The target is the ribonuclease VapC from an unclassified Chloroflexota bacterium.

Target sequence: MLYLDASAITKLVIDEPETAGLQDAVRGHDLVSSRVAVVEVVKAVSRANPDADPTRVLALLAFIELDAELAALAGATGDPGLRALDAIHVASALRLGPDVRSFVTYDARQSSAAHSAGLHVETPGAPRP

Starting nanobody, numbered sequentially along the chain: QVQLVESGGGLVQAGGTLKLSCAASGSISSFLTLAWYRQAPGKQRELVASIFRRGRINYADSVKGRFTISKDNAENTLYLRMNSLKPEDTAVYYCKAISFASGTASIYWGQGTQVTVSS

In silico complex, binder last:
């Protein structure tokens, strides 16, 4: 299965240069994220295009809830400077376990945090560095 | 809520065979992942084998070719057949499920079954 953060989910809602490559990469995989990504995606889509509706894309994912145990794991994830939402996404992927094939993000801070936690990070359709 | 109960562990000589079972209280046809993990004394819990909802199977390198994961949807049971057992396979074996219901992914663990491989 693939873990998508809010940046990745938003690119499935808002058509961007990376969207086609992302659609190809997610095909045939189960898609998972944190429930907090619903809040992030709705906010990001509303700001980028108020007429876009994230509902169909969000229905493609399964969401892990932020319970007390996961919140504690997130608080212990990364260094003290890691932002709370970044820590929640990394901790959610780690709690799901090694069955997460890839952590999909387009955010540089999220990518760095996930990589440092030992997750395999992908940015499908992004220009090569 | 899903409950997972492992059985079939025990003491076996090296080169022997065991079959572990994991009975689920909920339908295993509504899972994202079904897996076996193990934890040896003083070590971290490690992945042994997984079945994904879409049918792909993954094995840890240390068990590939010796262990077989399977499921029976009618019996609501996950299996691990362990052949050519080694002393290094001695551990508590845990069943794990990642269920999918109404857009929610939930993680369930069994209580574990002891496997001891004597030389």
């Amino acid at each position: 299965m693939l873990y998508l953060d809010a940046s990745a989910i938003t690119k499935l809602v808002i058509d961007e240069p990376e969207t086609a490559g992302l659609q190809d990469a997610v095909r045939g995989h189960d898609l998972v994220s944190s429930r907090v990504a619903v809040v992030e995606v709705v906010k990001a889509v509303s700001r980028a295009n108020p007429d876009a509706d994230p509902t169909r894309v969000l229905a493609l994912l399964a969401f892990i809830e932020l319970d007390a145990e996961l919140a504690a794991l997130a608080g212990a994830t990364g260094d003290p400077g890691l932002r709370a939402l970044d820590a929640i996404h990394v901790a959610s992927a780690l709690r799901l376990g090694p069955d997460v094939r890839s952590f999909v993000t387009y955010d540089a801070r999220q990518s760095s945090a996930a990589h440092s936690a030992g997750l395999h990070v992908e940015t499908p359709g992004a220009p090569r560095p | 809520q899903v409950q997972l109960v492992e059985s079939g562990g025990g003491l076996v000589q090296a080169g022997g065979t065991l079959k572990l079972s994991c009975a689920a209280s909920g339908s295993i046809s509504s899972f994202l992942t079904l897996a076996w993990y193990r934890q040896a004394p003083g070590k971290q819990r490690e992945l042994v084998a997984s079945i994904f909802r879409r049918g792909r199977i993954n094995y840890a390198d240390s068990v590939k070719g010796r262990f077989t994961i399977s499921k029976d949807n009618a019996e609501n049971t996950l299996y691990l057949r362990m052949n050519s057992l080694k002393p290094e396979d001695t551990a508590v074996y845990y069943c794990k499920a990642i269920s999918f219901a109404s857009g929610t992914a939930s993680i369930y663990w069994g209580q574990g079954t002891q496997v001891t491989v004597s030389s």

All structures and binding outcomes here were predicted computationally, and none was measured.

Round 1 tried R54->Y in the binder's CDR2. R54 lay against the target's G28, H29 and D30, with a hydrogen bond to the G28 backbone and a salt bridge to D30. Following this substitution, the binder was predicted to bind much less tightly than the starting design. The variant could not be placed reliably, so its contacts were unknown, but a neutral tyrosine cannot replace arginine's charge pairing with an aspartate.

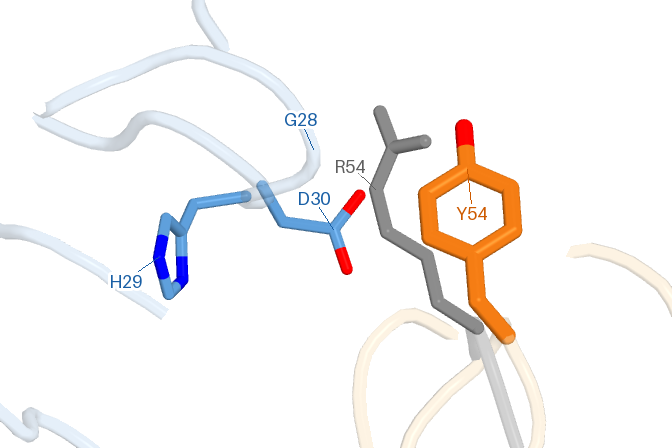
R54->Y beside the target's G28, H29 and D30, with the old side chain gray, the new one orange and target residues blue. Here and below, any dashes link polar atoms that lie close in one sampled model; some don't hold up in repeat predictions, and the text doesn't count them.

Round 2 made L32->A in CDR1, where the leucine rested on the target's D30. Predicted binding improved, and this variant became the current lead. The alanine only grazed target M1 and D30, but the binder's R53 now leaned on D30, and its I98 and F100 reached M1. Removing a bulky hydrophobic group from beside a carboxylate probably let these other residues settle closer.

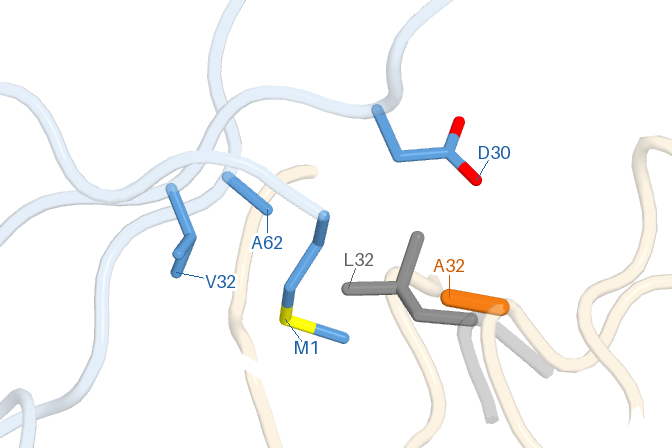
L32->A with the target's M1, D30, V32 and A62.

Round 3 repeated R54->Y, now alongside A32. The arginine still covered target G28 through D30 and paired with D30. The computed verdict was unfavorable compared with the current lead. Tyrosine made only glancing contact with G28 and D30, and the binder's R53 stopped resting on D30. The missing salt bridge was again a likely cause.

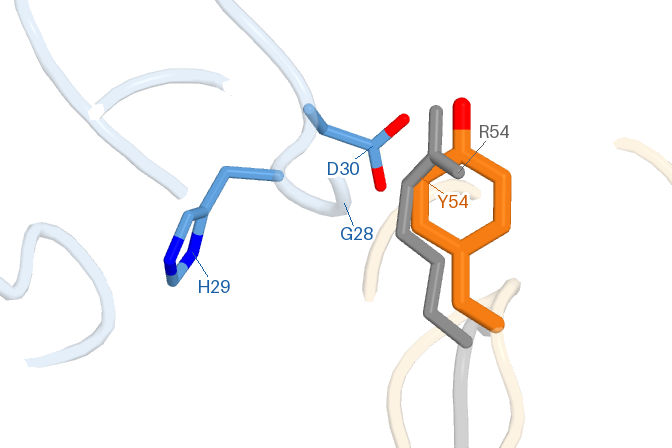
R54->Y with the target's G28, H29 and D30.

Round 4 tested A105->V in CDR3. The alanine touched the target's I64 and shared a backbone hydrogen bond with its F63. When valine was introduced, modelled binding declined sharply. The backbone bond survived and the side chain met target V32, A62, F63 and I64, while binder R53 lost its packing against D30. More contact did not mean a better fit, perhaps because extra bulk against this strand shifted the binder.

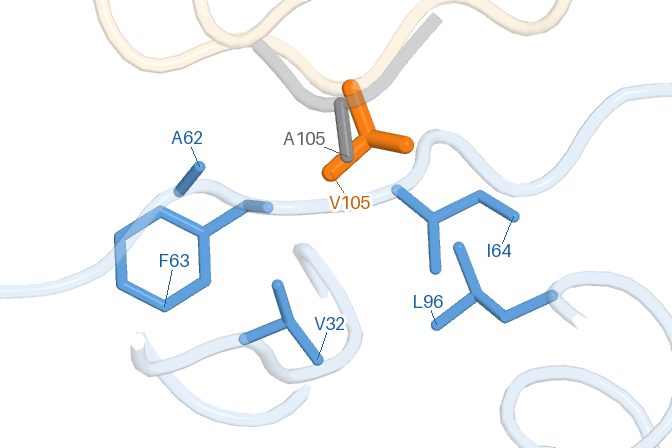
A105->V among the target's V32, A62, F63, I64 and L96.

Round 5 combined S50->R + A105->L. S50, in CDR2, hydrogen-bonded to the target's D99, and A105 sat by its F63 and I64. The prediction was that the pair greatly weakened binding. R50 formed a salt bridge with D99 and a hydrogen bond to the target's P98 backbone, while L105 kept the F63 bond and contacted V32, A62, I64 and L96. Binder K96 and I98 also reached D99, but T33 and F52 lost it and R53 eased off D30. Either larger side chain could have crowded the interface.

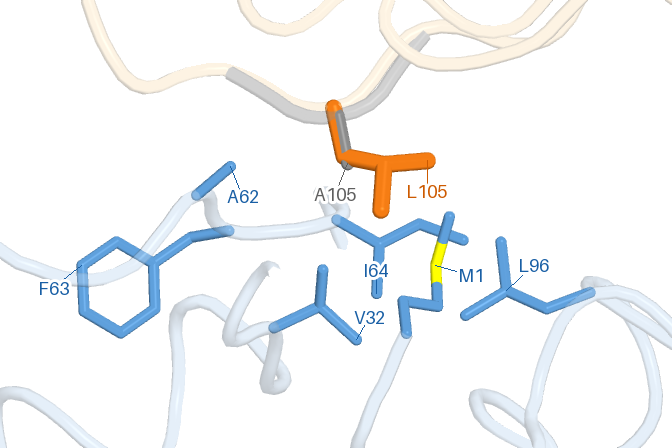
A105->L with the target's M1, V32, A62, F63, I64 and L96.

Round 6 paired F52->W + T104->S. F52, in CDR2, lay against the target's D99, and T104, in CDR3, hydrogen-bonded to its R35. For this pair, the model expected binding to fall steeply. W52 added a hydrogen bond to D99, and S104 bonded to both R35 and target E65, but binder R54 no longer packed against H29 or D30. That loss may have outweighed the new bonds, though neither substitution was tested alone.

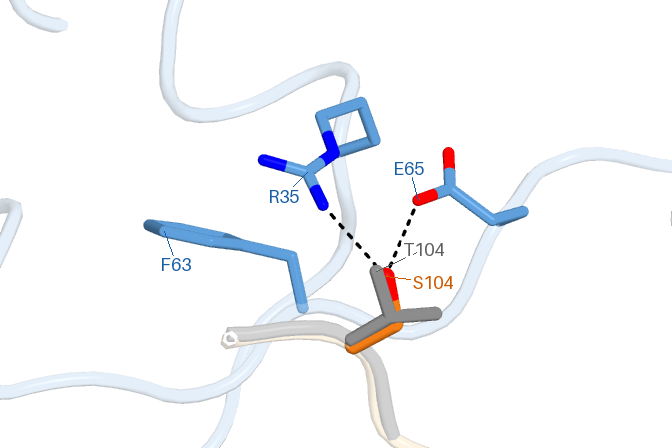
T104->S near the target's R35, F63 and E65.

Round 7 brought T33->I + I98->V. T33, in CDR1, touched the target's D99, while I98, in CDR3, sat against its M1 and L96. With both substitutions, the binder was predicted to hold the target far less tightly. I33 contacted M1 and D99, V98 hardly reached L96, and binder F100 lost target V32. Thinner hydrophobic packing or a nonpolar group beside D99 could each have been responsible.

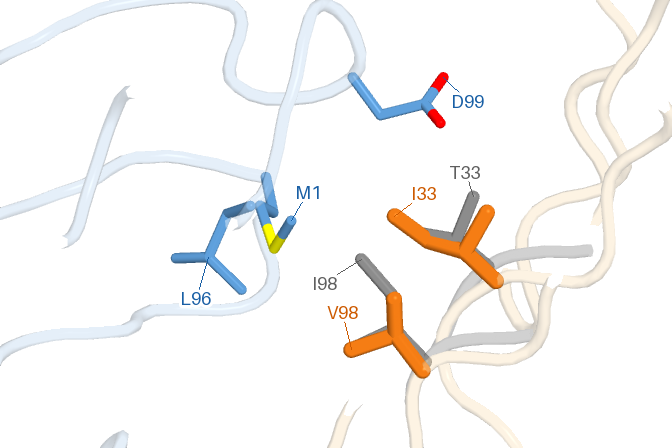
T33->I + I98->V with the target's M1, L96 and D99.

Round 8 tried R56->F in CDR2, where the arginine stood close to another positive charge, the target's R101. Predicted binding held about level, and the current lead stayed unchanged. The phenylalanine lay against target H29. Apparently, trading the like charge for this aromatic contact offered little net benefit.

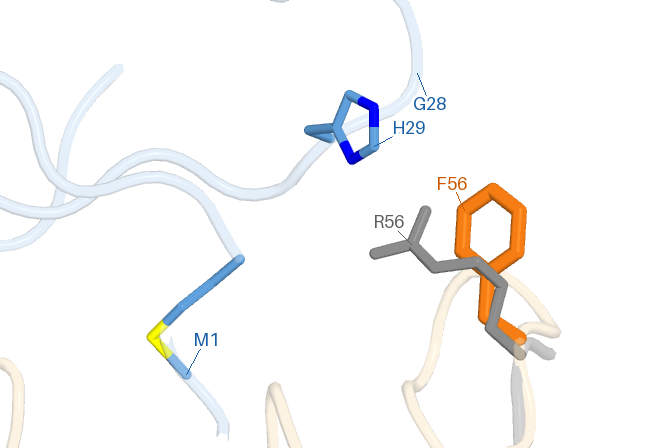
R56->F with the target's M1, G28 and H29.

Round 9 made R54->L + R56->M, replacing the arginine paired with target D30 and the one near target R101. The computed verdict was strongly unfavorable. L54 touched only G28, and M56 just brushed R101. Binder K96 gained a salt bridge to D99, while R53 lost its packing on D30. Since position 56 had tolerated phenylalanine, the loss of R54 seemed the likelier cause.

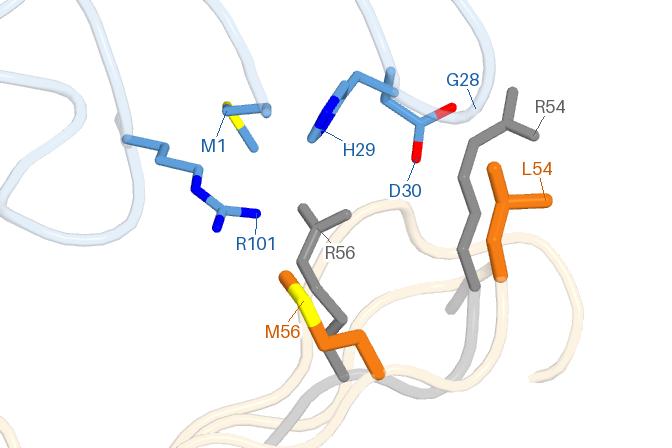
R54->L + R56->M with the target's M1, G28, H29, D30 and R101.

Round 10 tested F52->Y + R54->I. F52 rested on the target's D99, and R54 spanned its G28 to D30 loop. When these entered the current lead, modelled binding dropped a long way. Y52 added a hydrogen bond to the D99 backbone and binder K96 paired with D99, but I54 scarcely met G28 and R53 again packed less against D30. This fit a need for arginine at 54, without ruling out a cost from the tyrosine.

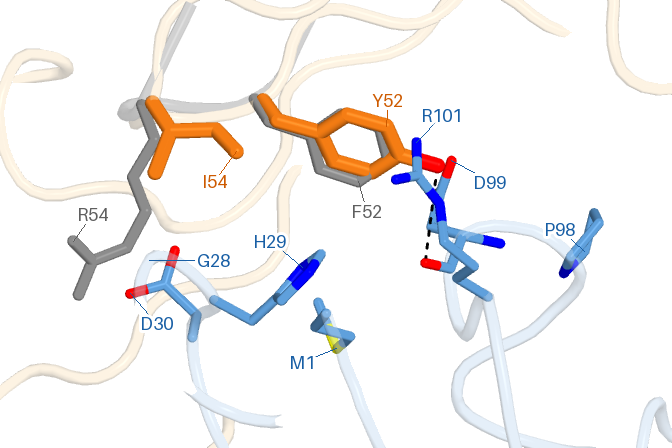
F52->Y + R54->I with the target's M1, G28, H29, D30, P98, D99 and R101.

Round 11 combined G103->K + I107->T in CDR3. G103 made a backbone hydrogen bond with the target's F63, and I107 lay against its R95 and L96. The prediction was that binding weakened greatly. K103 kept the F63 bond and added one to the target's A59 backbone, whereas T107 retained only a faint contact with L96. Lost hydrophobic packing was a plausible reason, as was losing glycine's backbone freedom.

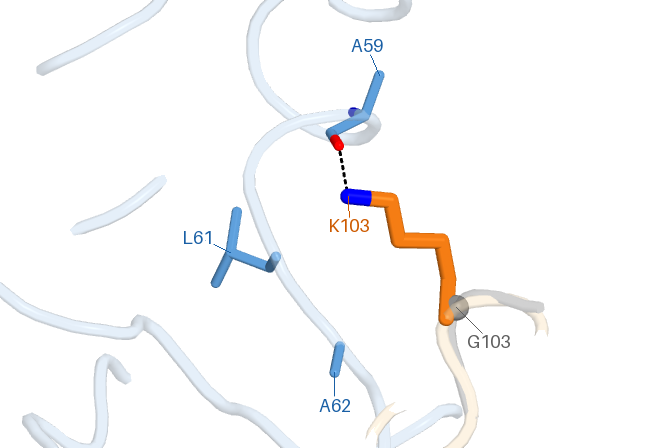
G103->K near the target's A59, L61 and A62.

Round 12 paired R56->L + A105->L. R56 was near the target's R101, and A105 adjoined its F63 and I64. Here the model expected a large fall in binding. No dependable bound arrangement emerged, so contacts could not explain it. The earlier results with larger residues at 105 made that leucine the main suspect.

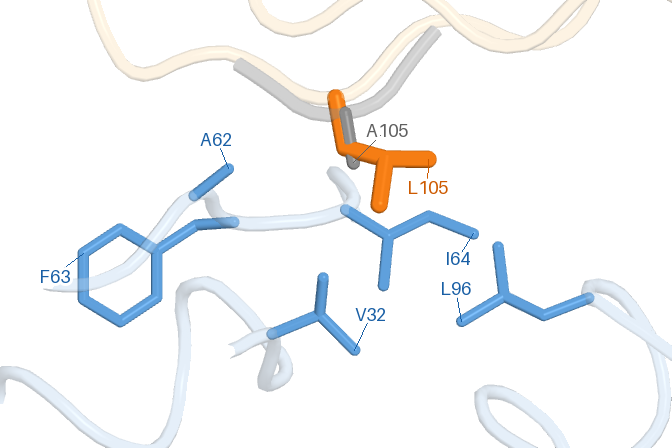
A105->L with the target's V32, A62, F63, I64 and L96.

Round 13 made R56->D + N58->R in CDR2. R56 faced the like-charged target R101, and N58 had no consistent contact. Following these substitutions, the binder was predicted to bind more tightly, and it became the current lead, with A32 retained. D56 formed a salt bridge with R101, and R58 hydrogen-bonded to the target's P98 backbone. Turning repulsion into attraction and adding a long hydrogen-bond donor could both have helped, but their shares could not be separated.

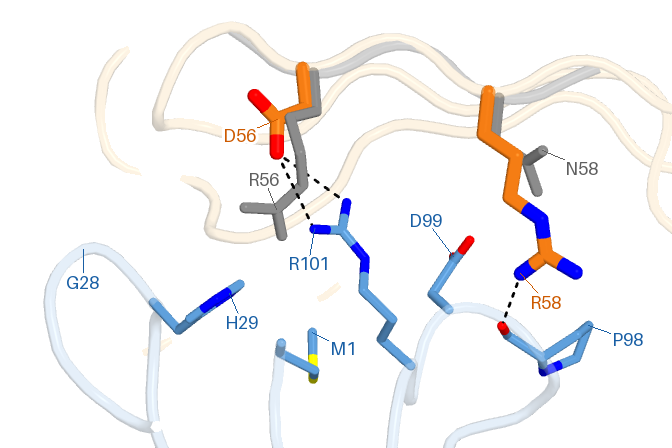
R56->D + N58->R with the target's M1, G28, H29, P98, D99 and R101.

Round 14 tried F100->G in CDR3, where the ring covered the target's M1, D30, L31, V32 and A62. Predicted binding worsened. Glycine kept only a slight touch on A62, and binder R54 lost its D30 salt bridge. New contacts from binder A32 to D30, Y37 to D99 and R54 to H29 apparently could not make up for that and the uncovered, largely hydrophobic patch.

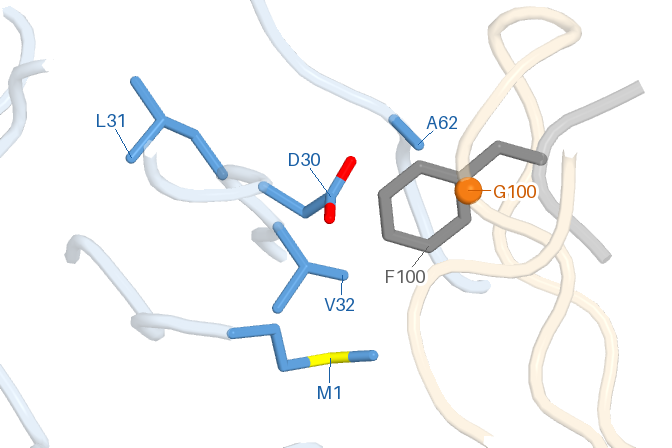
F100->G with the target's M1, D30, L31, V32 and A62.

Round 15 tested I107->W, replacing the isoleucine that rested on the target's R95 and L96. The computed verdict was heavily unfavorable. Tryptophan kept both contacts and reached target I64, and binder Y37, K96 and I98 picked up D99. However, I98 lost target L96, and F100 lost target L31 and V32. The large ring probably pushed CDR3 out of its snug fit.

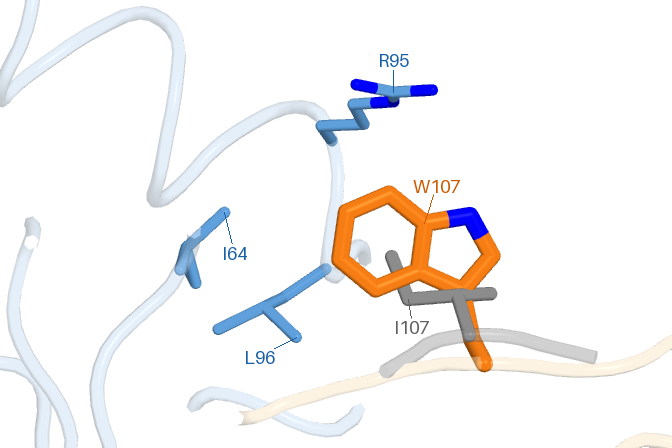
I107->W against the target's I64, R95 and L96.

Round 16 combined R54->Y + F100->G, removing the arginine bonded to target G28 and D30 and the ring lying across the patch from M1 to A62. When both were introduced, modelled binding declined. Y54 lay on G28 and H29 with no salt bridge, and G100 only skimmed D30, L31 and A62. Binder A32 gained D30, and Y37 and K96 gained D99, but these evidently did not compensate for two substitutions that had each been unfavorable alone.

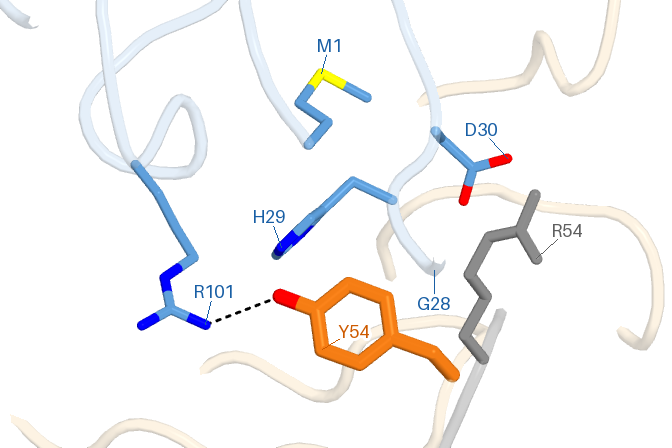
R54->Y with the target's M1, G28, H29, D30 and R101.

Round 17 made R54->K + I98->R. R54 gripped the target's G28 to D30 loop, and I98 contacted its M1 and L96. The prediction was for much weaker binding, and the variant's position on the target was too uncertain to read contacts from. Lysine keeps the charge but lacks arginine's broad hydrogen-bonding head, and arginine at 98 would put a charge among hydrophobic residues. Either might have been the problem.

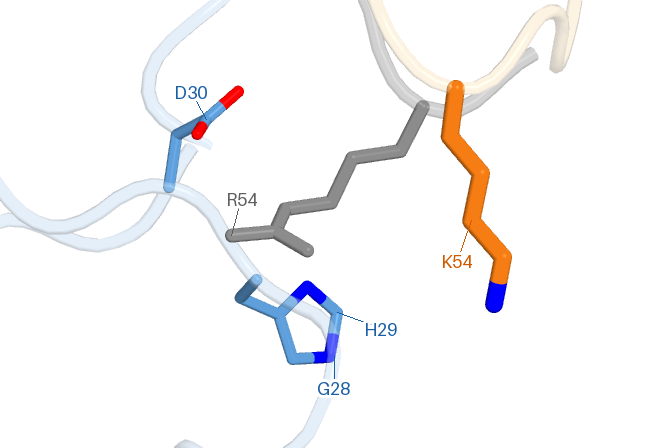
R54->K, with the variant laid onto the earlier design's pose, beside the target's G28, H29 and D30.

Round 18 paired S50->T + F100->Y. S50 hydrogen-bonded to the target's D99, and F100 covered its M1, D30, L31, V32 and A62. For this pair, the model expected binding to fall substantially. T50 kept the hydrogen bond, and Y100 kept every contact except L31. Binder K96 paired with D99, while T33 lost it. These modest shifts did not clearly explain so large a drop.

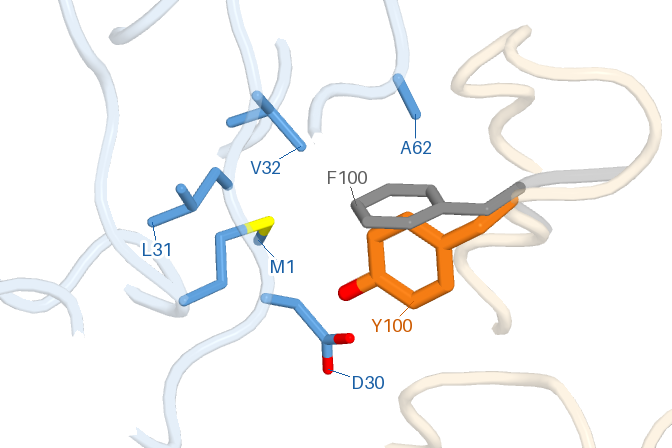
F100->Y with the target's M1, D30, L31, V32 and A62.

The best design overall came from round 13 and carried L32->A + R56->D + N58->R. It was predicted to bind far better than the starting nanobody, with a confidently modelled interface.

Final sequence: QVQLVESGGGLVQAGGTLKLSCAASGSISSFATLAWYRQAPGKQRELVASIFRRGDIRYADSVKGRFTISKDNAENTLYLRMNSLKPEDTAVYYCKAISFASGTASIYWGQGTQVTVSS

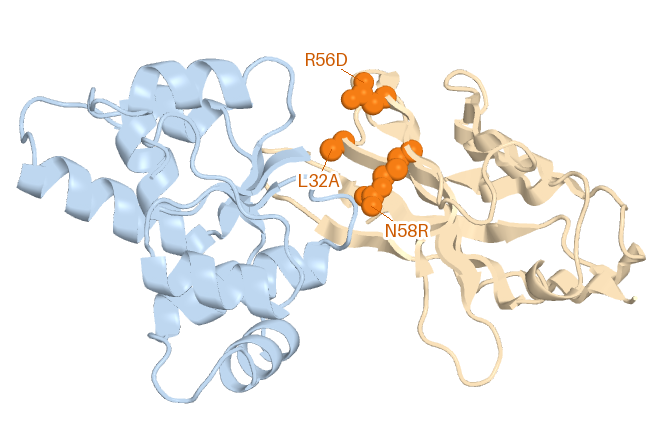
The final complex, with the target pale blue, the binder pale orange and side chains that differ from the start as orange spheres.

Against this target, the predictions favored matching the charges on two loops. The target's D30 was best served by binder R53 and R54, with a small alanine at 32 leaving room. Every variant that replaced R54 fared worse. On the target's P98 to R101 loop, the favored arrangement was an aspartate at 56 facing R101 together with an arginine at 58 reaching the P98 backbone. Binder T33, S50 and F52 surrounded D99, and framework residues Y37 and L47 rested on P98.

In CDR3, the predictions favored closely sized hydrophobic side chains: phenylalanine at 100 over the target's M1, L31, V32 and A62, isoleucine at 98 against M1 and L96, and isoleucine at 107 against R95 and L96. Small residues at 103 and 105 made backbone bonds to target F63, with hydrogen bonds from binder T104 to R35 and from binder K96 to the target's L96 backbone completing the fit.

The changes to avoid, by these predictions, were replacing R54, stripping the ring from 100, and adding bulk at 105 or 107. Extra contacts with the target's D99 appeared in many weaker-ranked variants, so they were no reason to give up the fit around D30 or the hydrophobic packing of CDR3.